User: The target is a metallopeptidase family protein from Bacillota.

Target sequence: MGAAEKEEPDPRPGAGRPLGEGRAMTFNRFVEAADRLASQIPEPLLEGLTGGIQVSREERQNPDDPPDVRILGEYITDPFLGAQIVLYHGSFRRLFAREPEEVWLEELAITLRHELRHHLETRAGLSDLDREDMEELQRLWDEWLAITEGAVDEEEGGEAGDPAKLEP

Starting minibinder: MALWELLEDGEPARFTAAYRAVETPDGRVRRGRDEEWRLRVRDEERVFDSFEALRAYAVELARR

A model of the two together, with the target as the first chain:
Amino acid sequence: MGAAEKEEPDPRPGAGRPLGEGRAMTFNRFVEAADRLASQIPEPLLEGLTGGIQVSREERQNPDDPPDVRILGEYITDPFLGAQIVLYHGSFRRLFAREPEEVWLEELAITLRHELRHHLETRAGLSDLDREDMEELQRLWDEWLAITEGAVDEEEGGEAGDPAKLEP
Amino acid sequence: MALWELLEDGEPARFTAAYRAVETPDGRVRRGRDEEWRLRVRDEERVFDSFEALRAYAVELARR
Repeated sequence: MGAAEKEEPDPRPGAGRPLGEGRAMTFNRFVEAADRLASQIPEPLLEGLTGGIQVSREERQNPDDPPDVRILGEYITDPFLGAQIVLYHGSFRRLFAREPEEVWLEELAITLRHELRHHLETRAGLSDLDREDMEELQRLWDEWLAITEGAVDEEEGGEAGDPAKLEP
Repeated sequence: MALWELLEDGEPARFTAAYRAVETPDGRVRRGRDEEWRLRVRDEERVFDSFEALRAYAVELARR
């Protein structure tokens, strides 16, 4: 009975699989995941984000950072181009290449939340928004966190600029 | 008030907030998740621990 065959057995994933294939999320898959997360953001939270949410192939590093540090995402403001969020697939590939897709999706959501929070902090700190506007933004933020199933620790009524409370 | 309105020399101010992660020597991602704010004005960059610190610096710079 030495048939190594293949009958209908459930071949286990990974038999003979090349390293890195199938585990690393491709750029196109990463874009699709980012788009899905972004589509869930209530529009008022995006006010002022005129450069939108971009995905880059770059492996992003600052020249003065240690060589083992990578930037997963950035919130960037520019007086002429406006504000934008960039998510760096190349940095994800460098750090998570051997992780399953579920880990990539979790880290992507965490990264996007951090950058969007920075946008809200910026609006609050530079803002001509009144208190009622800020309270509405906080409510919408809380709704979005609940939808994305991130680790949500904040209570009702948290404020813009709340430090990220990561409960991985 | 926009941050660039706080700077009197008319030079456009650009700032960023980066979410960072680090790989440990044993190959595991440590997820150092450090946030870093950078303000660039006239090709000089300064690094801050928070937006509040960055904004306070910009306000002081604008008062000159």

Expert: All structures and effects on binding discussed here are computational predictions, not measurements.

User: Can I change the binder's phenylalanine 15 to tyrosine and glutamate 23 to proline without losing binding?

Expert: No, predicted binding drops sharply. Phe15 originally rests against target Thr77 and Thr122, while Glu23 pairs its backbone with target Asp68. The variant has no reliable pose, but an added hydroxyl could be hard to bury, and proline could disrupt strand pairing.

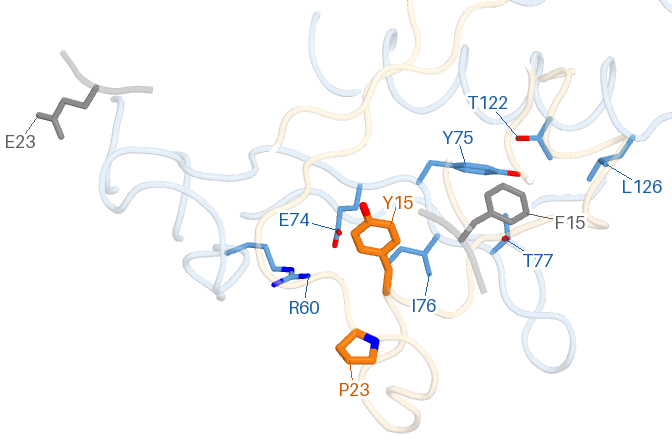
Phenylalanine 15 to tyrosine and glutamate 23 to proline, overlaid on the earlier pose, with old side chains gray, new ones orange and target residues, including Thr77 and Thr122, blue. These views use one predicted model apiece and draw its polar contacts as dashes; a bond that most other predictions lack is treated as absent in the text.

User: What's the effect of glutamate 23 to arginine with valine 29 to proline?

Expert: Negative, in the prediction. Glu23 forms a salt bridge with target Arg94, and Val29 touches target Leu95 and Phe96. The new placement is uncertain; charge repulsion or a proline-distorted strand could be responsible.

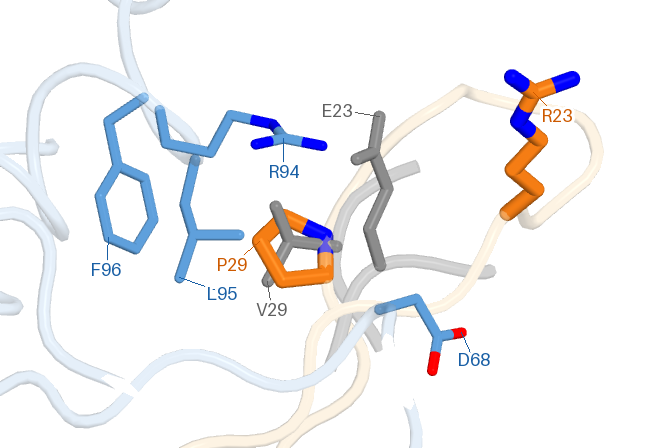
Valine 29 to proline and glutamate 23 to arginine, with target Arg94, Leu95 and Phe96.

User: Would leucine 3 to tryptophan with glutamate 35 to leucine raise or lower binding?

Expert: It is expected to lower it greatly. Leu3 only grazes target Leu126, whereas Glu35 hydrogen-bonds to target His114 and His118. Leucine's side chain cannot make those bonds, though without a dependable pose, tryptophan's bulk also remains a suspect.

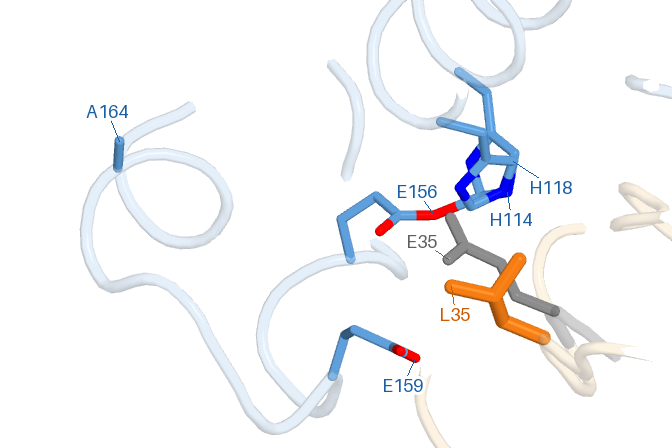
Glutamate 35 to leucine, with target His114 and His118.

User: How would alanine 21 to tryptophan and valine 29 to alanine change engagement?

Expert: They weaken predicted engagement. Ala21 sits against target Leu72, and Val29 against target Leu95 and Phe96. The new contacts are unresolved, but tryptophan may crowd one spot while alanine underfills the other.

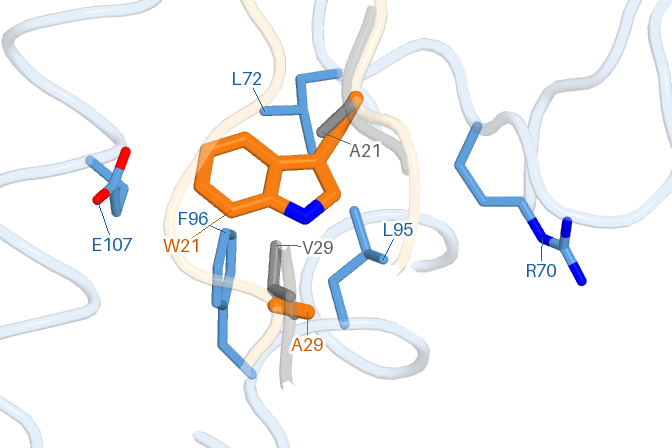
Alanine 21 to tryptophan and valine 29 to alanine, with target Leu72, Leu95 and Phe96.

User: Can I safely order glutamate 23 to lysine with phenylalanine 51 to leucine?

Expert: No, binding is predicted to drop, and the pose is uncertain. Phe51, on the binder's second helix, covers target Glu121, Thr122, Gly125 and Leu126. Leucine may cover less, and lysine may repel target Arg94.

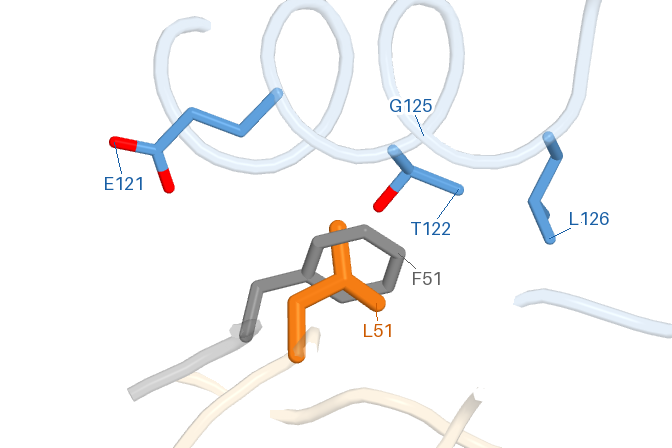
Phenylalanine 51 to leucine, with target Glu121, Thr122, Gly125 and Leu126.

User: What's the effect of alanine 21 to tryptophan with arginine 31 to asparagine?

Expert: The computed effect is negative. Arg31 forms a salt bridge with target Glu107, which short, neutral asparagine cannot reproduce. No trustworthy pose emerges, and crowding by tryptophan is again possible.

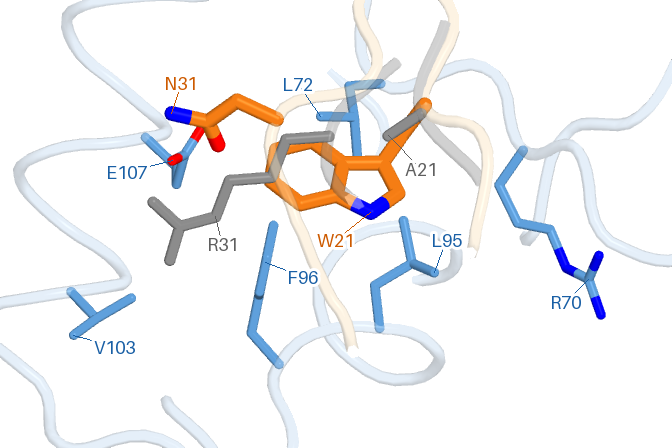
Alanine 21 to tryptophan and arginine 31 to asparagine, with target Leu72 and Glu107.

User: Would binding rise or fall with arginines 20, 33 and 38 to lysine, plus glutamate 36 to aspartate?

Expert: It is expected to fall. The arginines pair with target Asp65, Glu107 and Asp64, respectively, and Glu36 hydrogen-bonds to target Asn62. Every charge is preserved, so reach or geometry may matter, though the new arrangement is unclear.

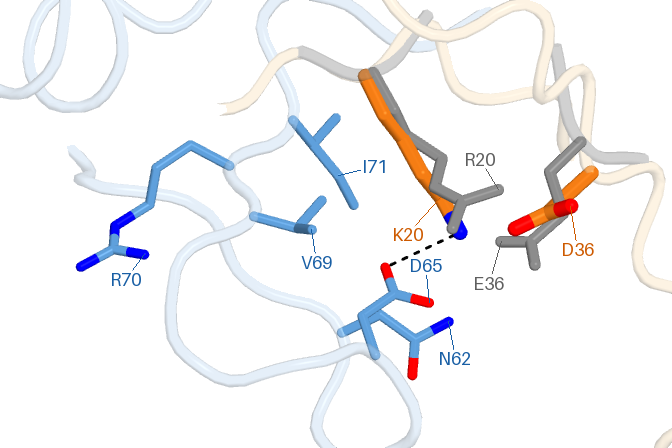
Arginine 20 to lysine and glutamate 36 to aspartate, with target Asn62 and Asp65.

User: How would tyrosine 19 to alanine and valine 22 to glutamate change engagement?

Expert: They strengthen modelled engagement, and both carry forward. Ala19 gives up packing against target Leu72, Ile110 and Thr111 but keeps its backbone hydrogen bonds. Glu22 touches target Val69 but loses Asp68. Binder Arg31 gains hydrogen bonds to target Thr111 and the Glu107 backbone, perhaps because removing the ring makes room.

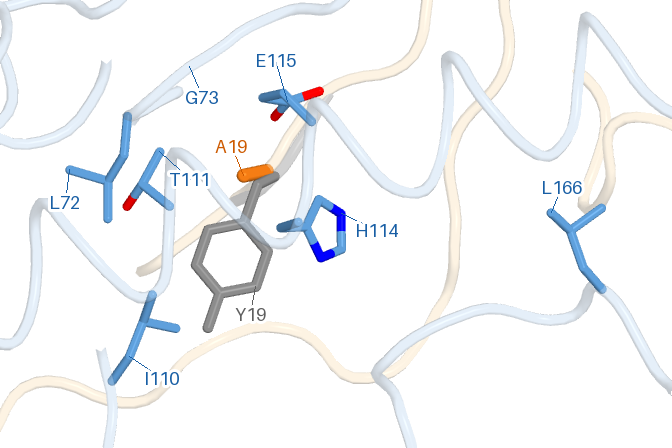
Tyrosine 19 to alanine, with target Leu72, Ile110, Thr111 and His114.

User: Can I change methionine 1 to leucine and glutamate 23 to valine without losing binding?

Expert: Yes, predicted binding holds steady, though neither edit is kept. Leu1 gains a backbone hydrogen bond with target Leu126. Val23 trades the salt bridge to target Arg94 for contact with Leu95, suggesting that bridge is dispensable.

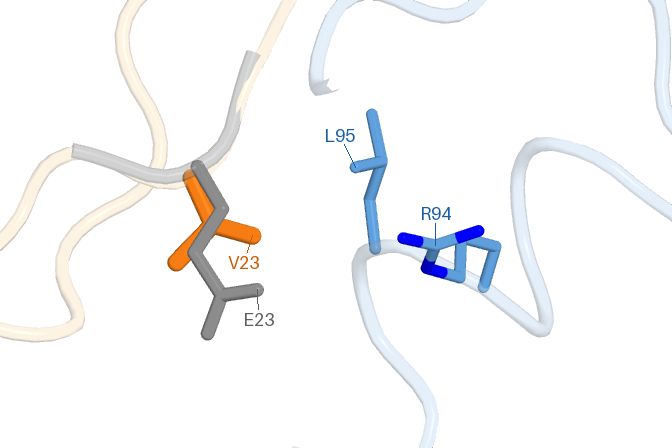
Glutamate 23 to valine, with target Arg94 and Leu95.

User: What's the effect of alanine 17 to valine with glutamate 23 to leucine?

Expert: Positive, by prediction, making this the best design so far. Val17 keeps its contact with target His118 and adds packing against Tyr75, plausibly filling spare space. Leu23 loses the salt bridge and only brushes the target, while binder Trp37 shifts from target Tyr75 to Thr122. Neither edit can be credited alone.

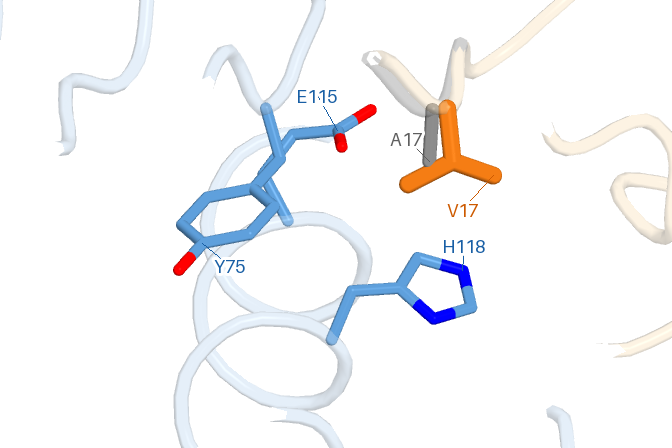
Alanine 17 to valine, with target Tyr75 and His118.

User: Against that design, would arginine 20 to histidine, glutamate 36 to methionine, phenylalanine 51 to tyrosine and glutamate 52 to phenylalanine raise or lower binding?

Expert: Lower it, the predictions suggest. His20 gains contact with target Ile71 but loses the Asp65 salt bridge, and Tyr51 loses target Gly125 and Leu126. Either loss could matter, while Met36 and Phe52 offer little or no contact in return.

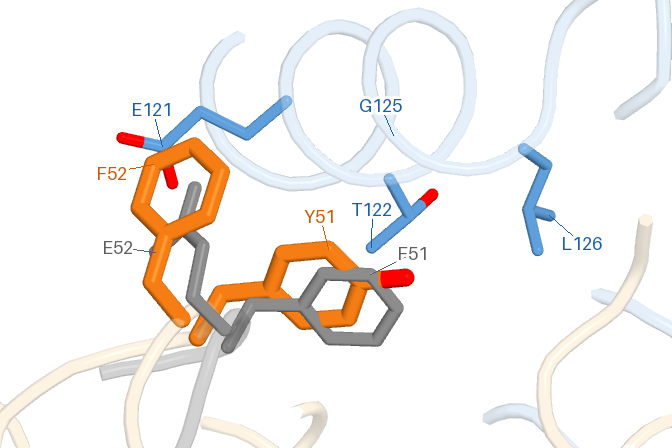
Phenylalanine 51 to tyrosine and glutamate 52 to phenylalanine, with target Glu121, Thr122, Gly125 and Leu126.

User: How would leucine 23 to alanine and tryptophan 37 to phenylalanine change engagement?

Expert: They greatly weaken predicted engagement. Position 23 makes only marginal contact either way. Phe37 keeps target His118 but loses Thr122, and binder Arg38 loses its bridge to target Asp64. The larger ring may help seat the binder, although this variant does not isolate it.

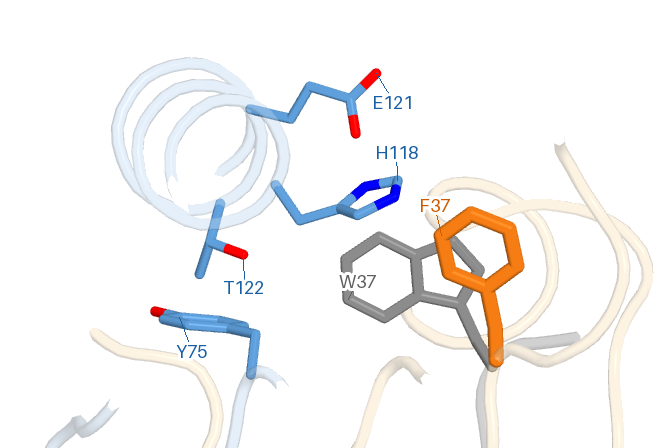
Tryptophan 37 to phenylalanine, with target His118 and Thr122.

User: Can I safely order alanine 18 to threonine with phenylalanine 51 to valine?

Expert: No, computed binding falls steeply, with no reliable pose. Threonine may crowd target Ile71, where Ala18 rests, and valine is probably too small for the target helix surface that Phe51 covers.

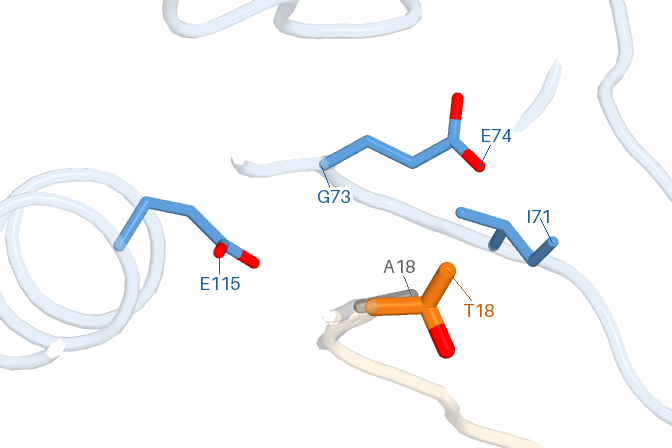
Alanine 18 to threonine, with target Ile71, Gly73 and Glu74.

User: What's the effect of aspartate 34 to glycine with glutamate 36 to glutamine?

Expert: Neutral, as modelled, so neither is kept. Binder position 34 makes no lasting contact either way. Gln36 removes a negative charge near target Asp65 but hardly touches it, so relieving that repulsion seems insufficient.

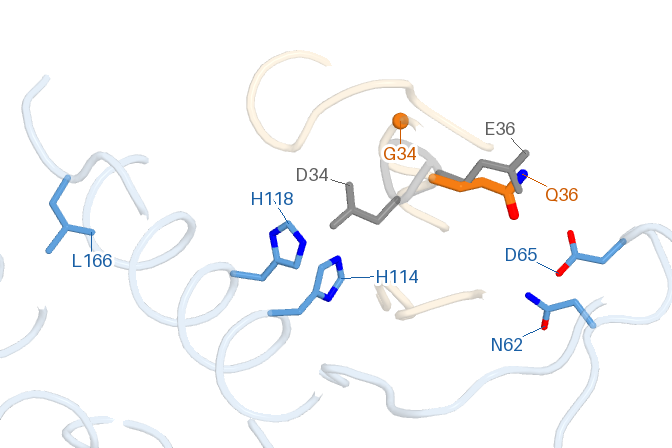
Glutamate 36 to glutamine and aspartate 34 to glycine, with target Asn62 and Asp65.

User: Would arginine 20 to glutamine with arginine 55 to tyrosine raise or lower binding?

Expert: It is predicted to lower it. Gln20 replaces the salt bridge to target Asp65 with a hydrogen bond. Tyr55 leans on target Leu126 but loses arginine's bond to the Gly125 backbone. Both plausibly weaken polar anchoring.

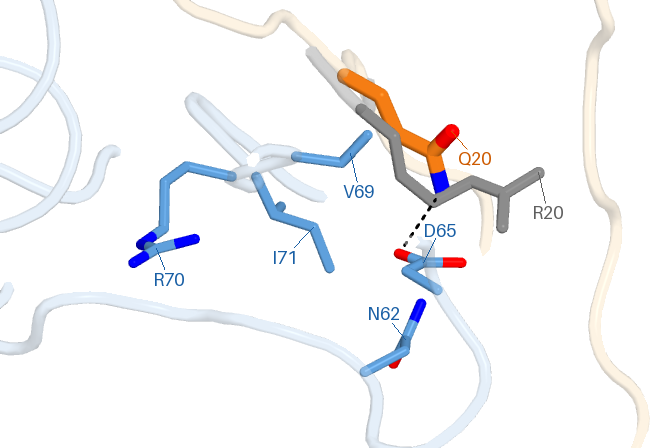
Arginine 20 to glutamine, with target Asp65 and Val69.

User: How would arginine 14 to methionine and glutamate 52 to proline change engagement?

Expert: They leave predicted engagement about the same and are not kept. Met14 settles against target Ile76, which arginine only skims, and Pro52 just reaches target Glu121. These contacts apparently add little.

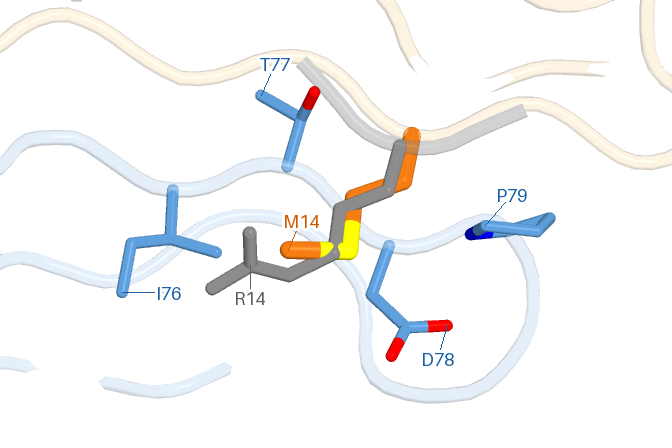
Arginine 14 to methionine, with target Ile76.

User: Can I change arginine 14 to asparagine and glutamate 52 to tryptophan without losing binding?

Expert: Yes, binding is expected to hold, and the best design so far stays unchanged. Asn14 remains at the fringe of the interface, and Trp52 finds no stable partner, which may explain the tolerance.

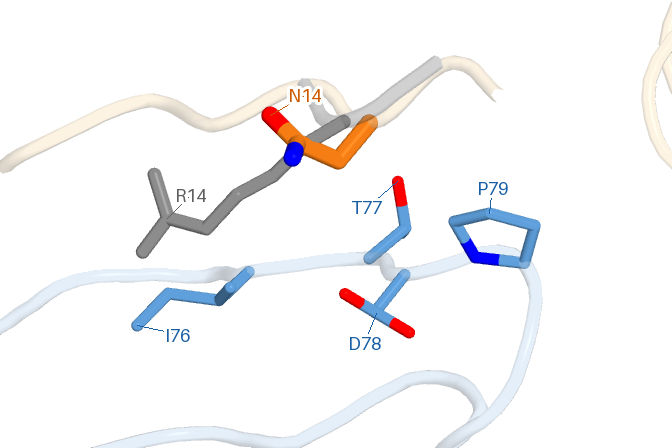
Arginine 14 to asparagine, with target Thr77, Asp78 and Pro79.

User: What's the effect of phenylalanine 15 to tyrosine with leucine 23 to tyrosine?

Expert: Strongly negative in the prediction, with the pose unresolved. Leu23 is peripheral, whereas Phe15 lies against target Thr77 and Thr122. Both variants containing Tyr15 fare badly, suggesting the hydroxyl fits poorly, but both also alter position 23.

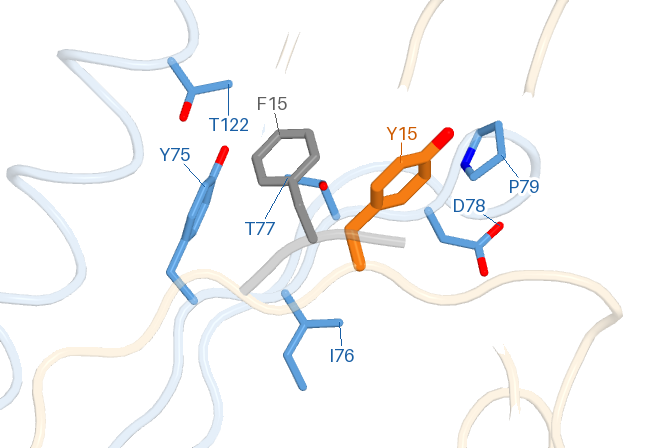
Phenylalanine 15 to tyrosine, with target Thr77 and Thr122.

User: Would tryptophan 4 to glutamine, arginine 14 to threonine, threonine 16 to serine and glutamate 36 to arginine raise or lower binding?

Expert: They raise predicted binding, and all four are kept. Gln4 and Ser16 preserve contacts with target Pro79 and Ile76, respectively, and Thr14 stays peripheral. Arg36 turns a like-charge encounter into salt bridges with target Asp64 and Asp65, the likeliest explanation, though it is not isolated.

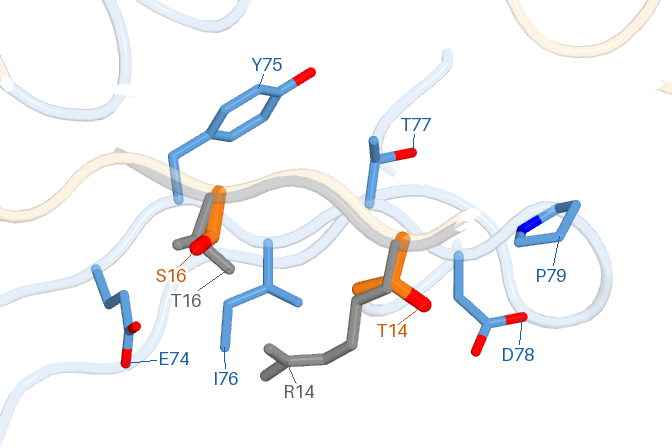
Threonine 16 to serine and arginine 14 to threonine, with target Ile76, Thr77 and Pro79.

User: Which design is best overall?

Expert: That variant, which is predicted to bind far better than the start: MALQELLEDGEPATFSVAARAELTPDGRVRRGRDERWRLRVRDEERVFDSFEALRAYAVELARR

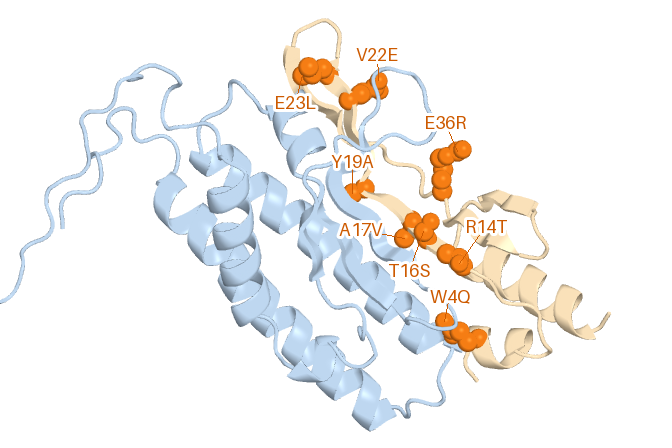
The final complex, with the target pale blue, the binder pale orange and side chains that differ from the start as orange spheres.

User: What does this target want from a binder?

Expert: The predictions favor a binder strand whose positions 15, 17, 19 and 21 pair backbones with the target strand spanning Arg70 to Thr77. They prefer phenylalanine at 15, valine at 17 and small side chains at 18, 19 and 21. Binder Trp37 and Phe51 supply aromatic packing along the target helix from His118 to Leu126, and binder Val29 covers target Leu95 and Phe96.

Around that core, they favor arginines at binder positions 20, 36 and 38 facing target Asp64 and Asp65, Arg31 facing target Glu107, Arg55 bonding to target Gly125, and Glu35 reaching target His114 and His118. Binder positions 14 and 52 tolerate variety, and 23 accepts valine or leucine.

Because the edits come in groups, individual preferences are inferred. Still, the predictions argue against prolines in the binder's contacting strands, tyrosine at 15 or 51, bulk at 21, smaller side chains at 37 or 51, and removing the arginines that face the target's acidic residues.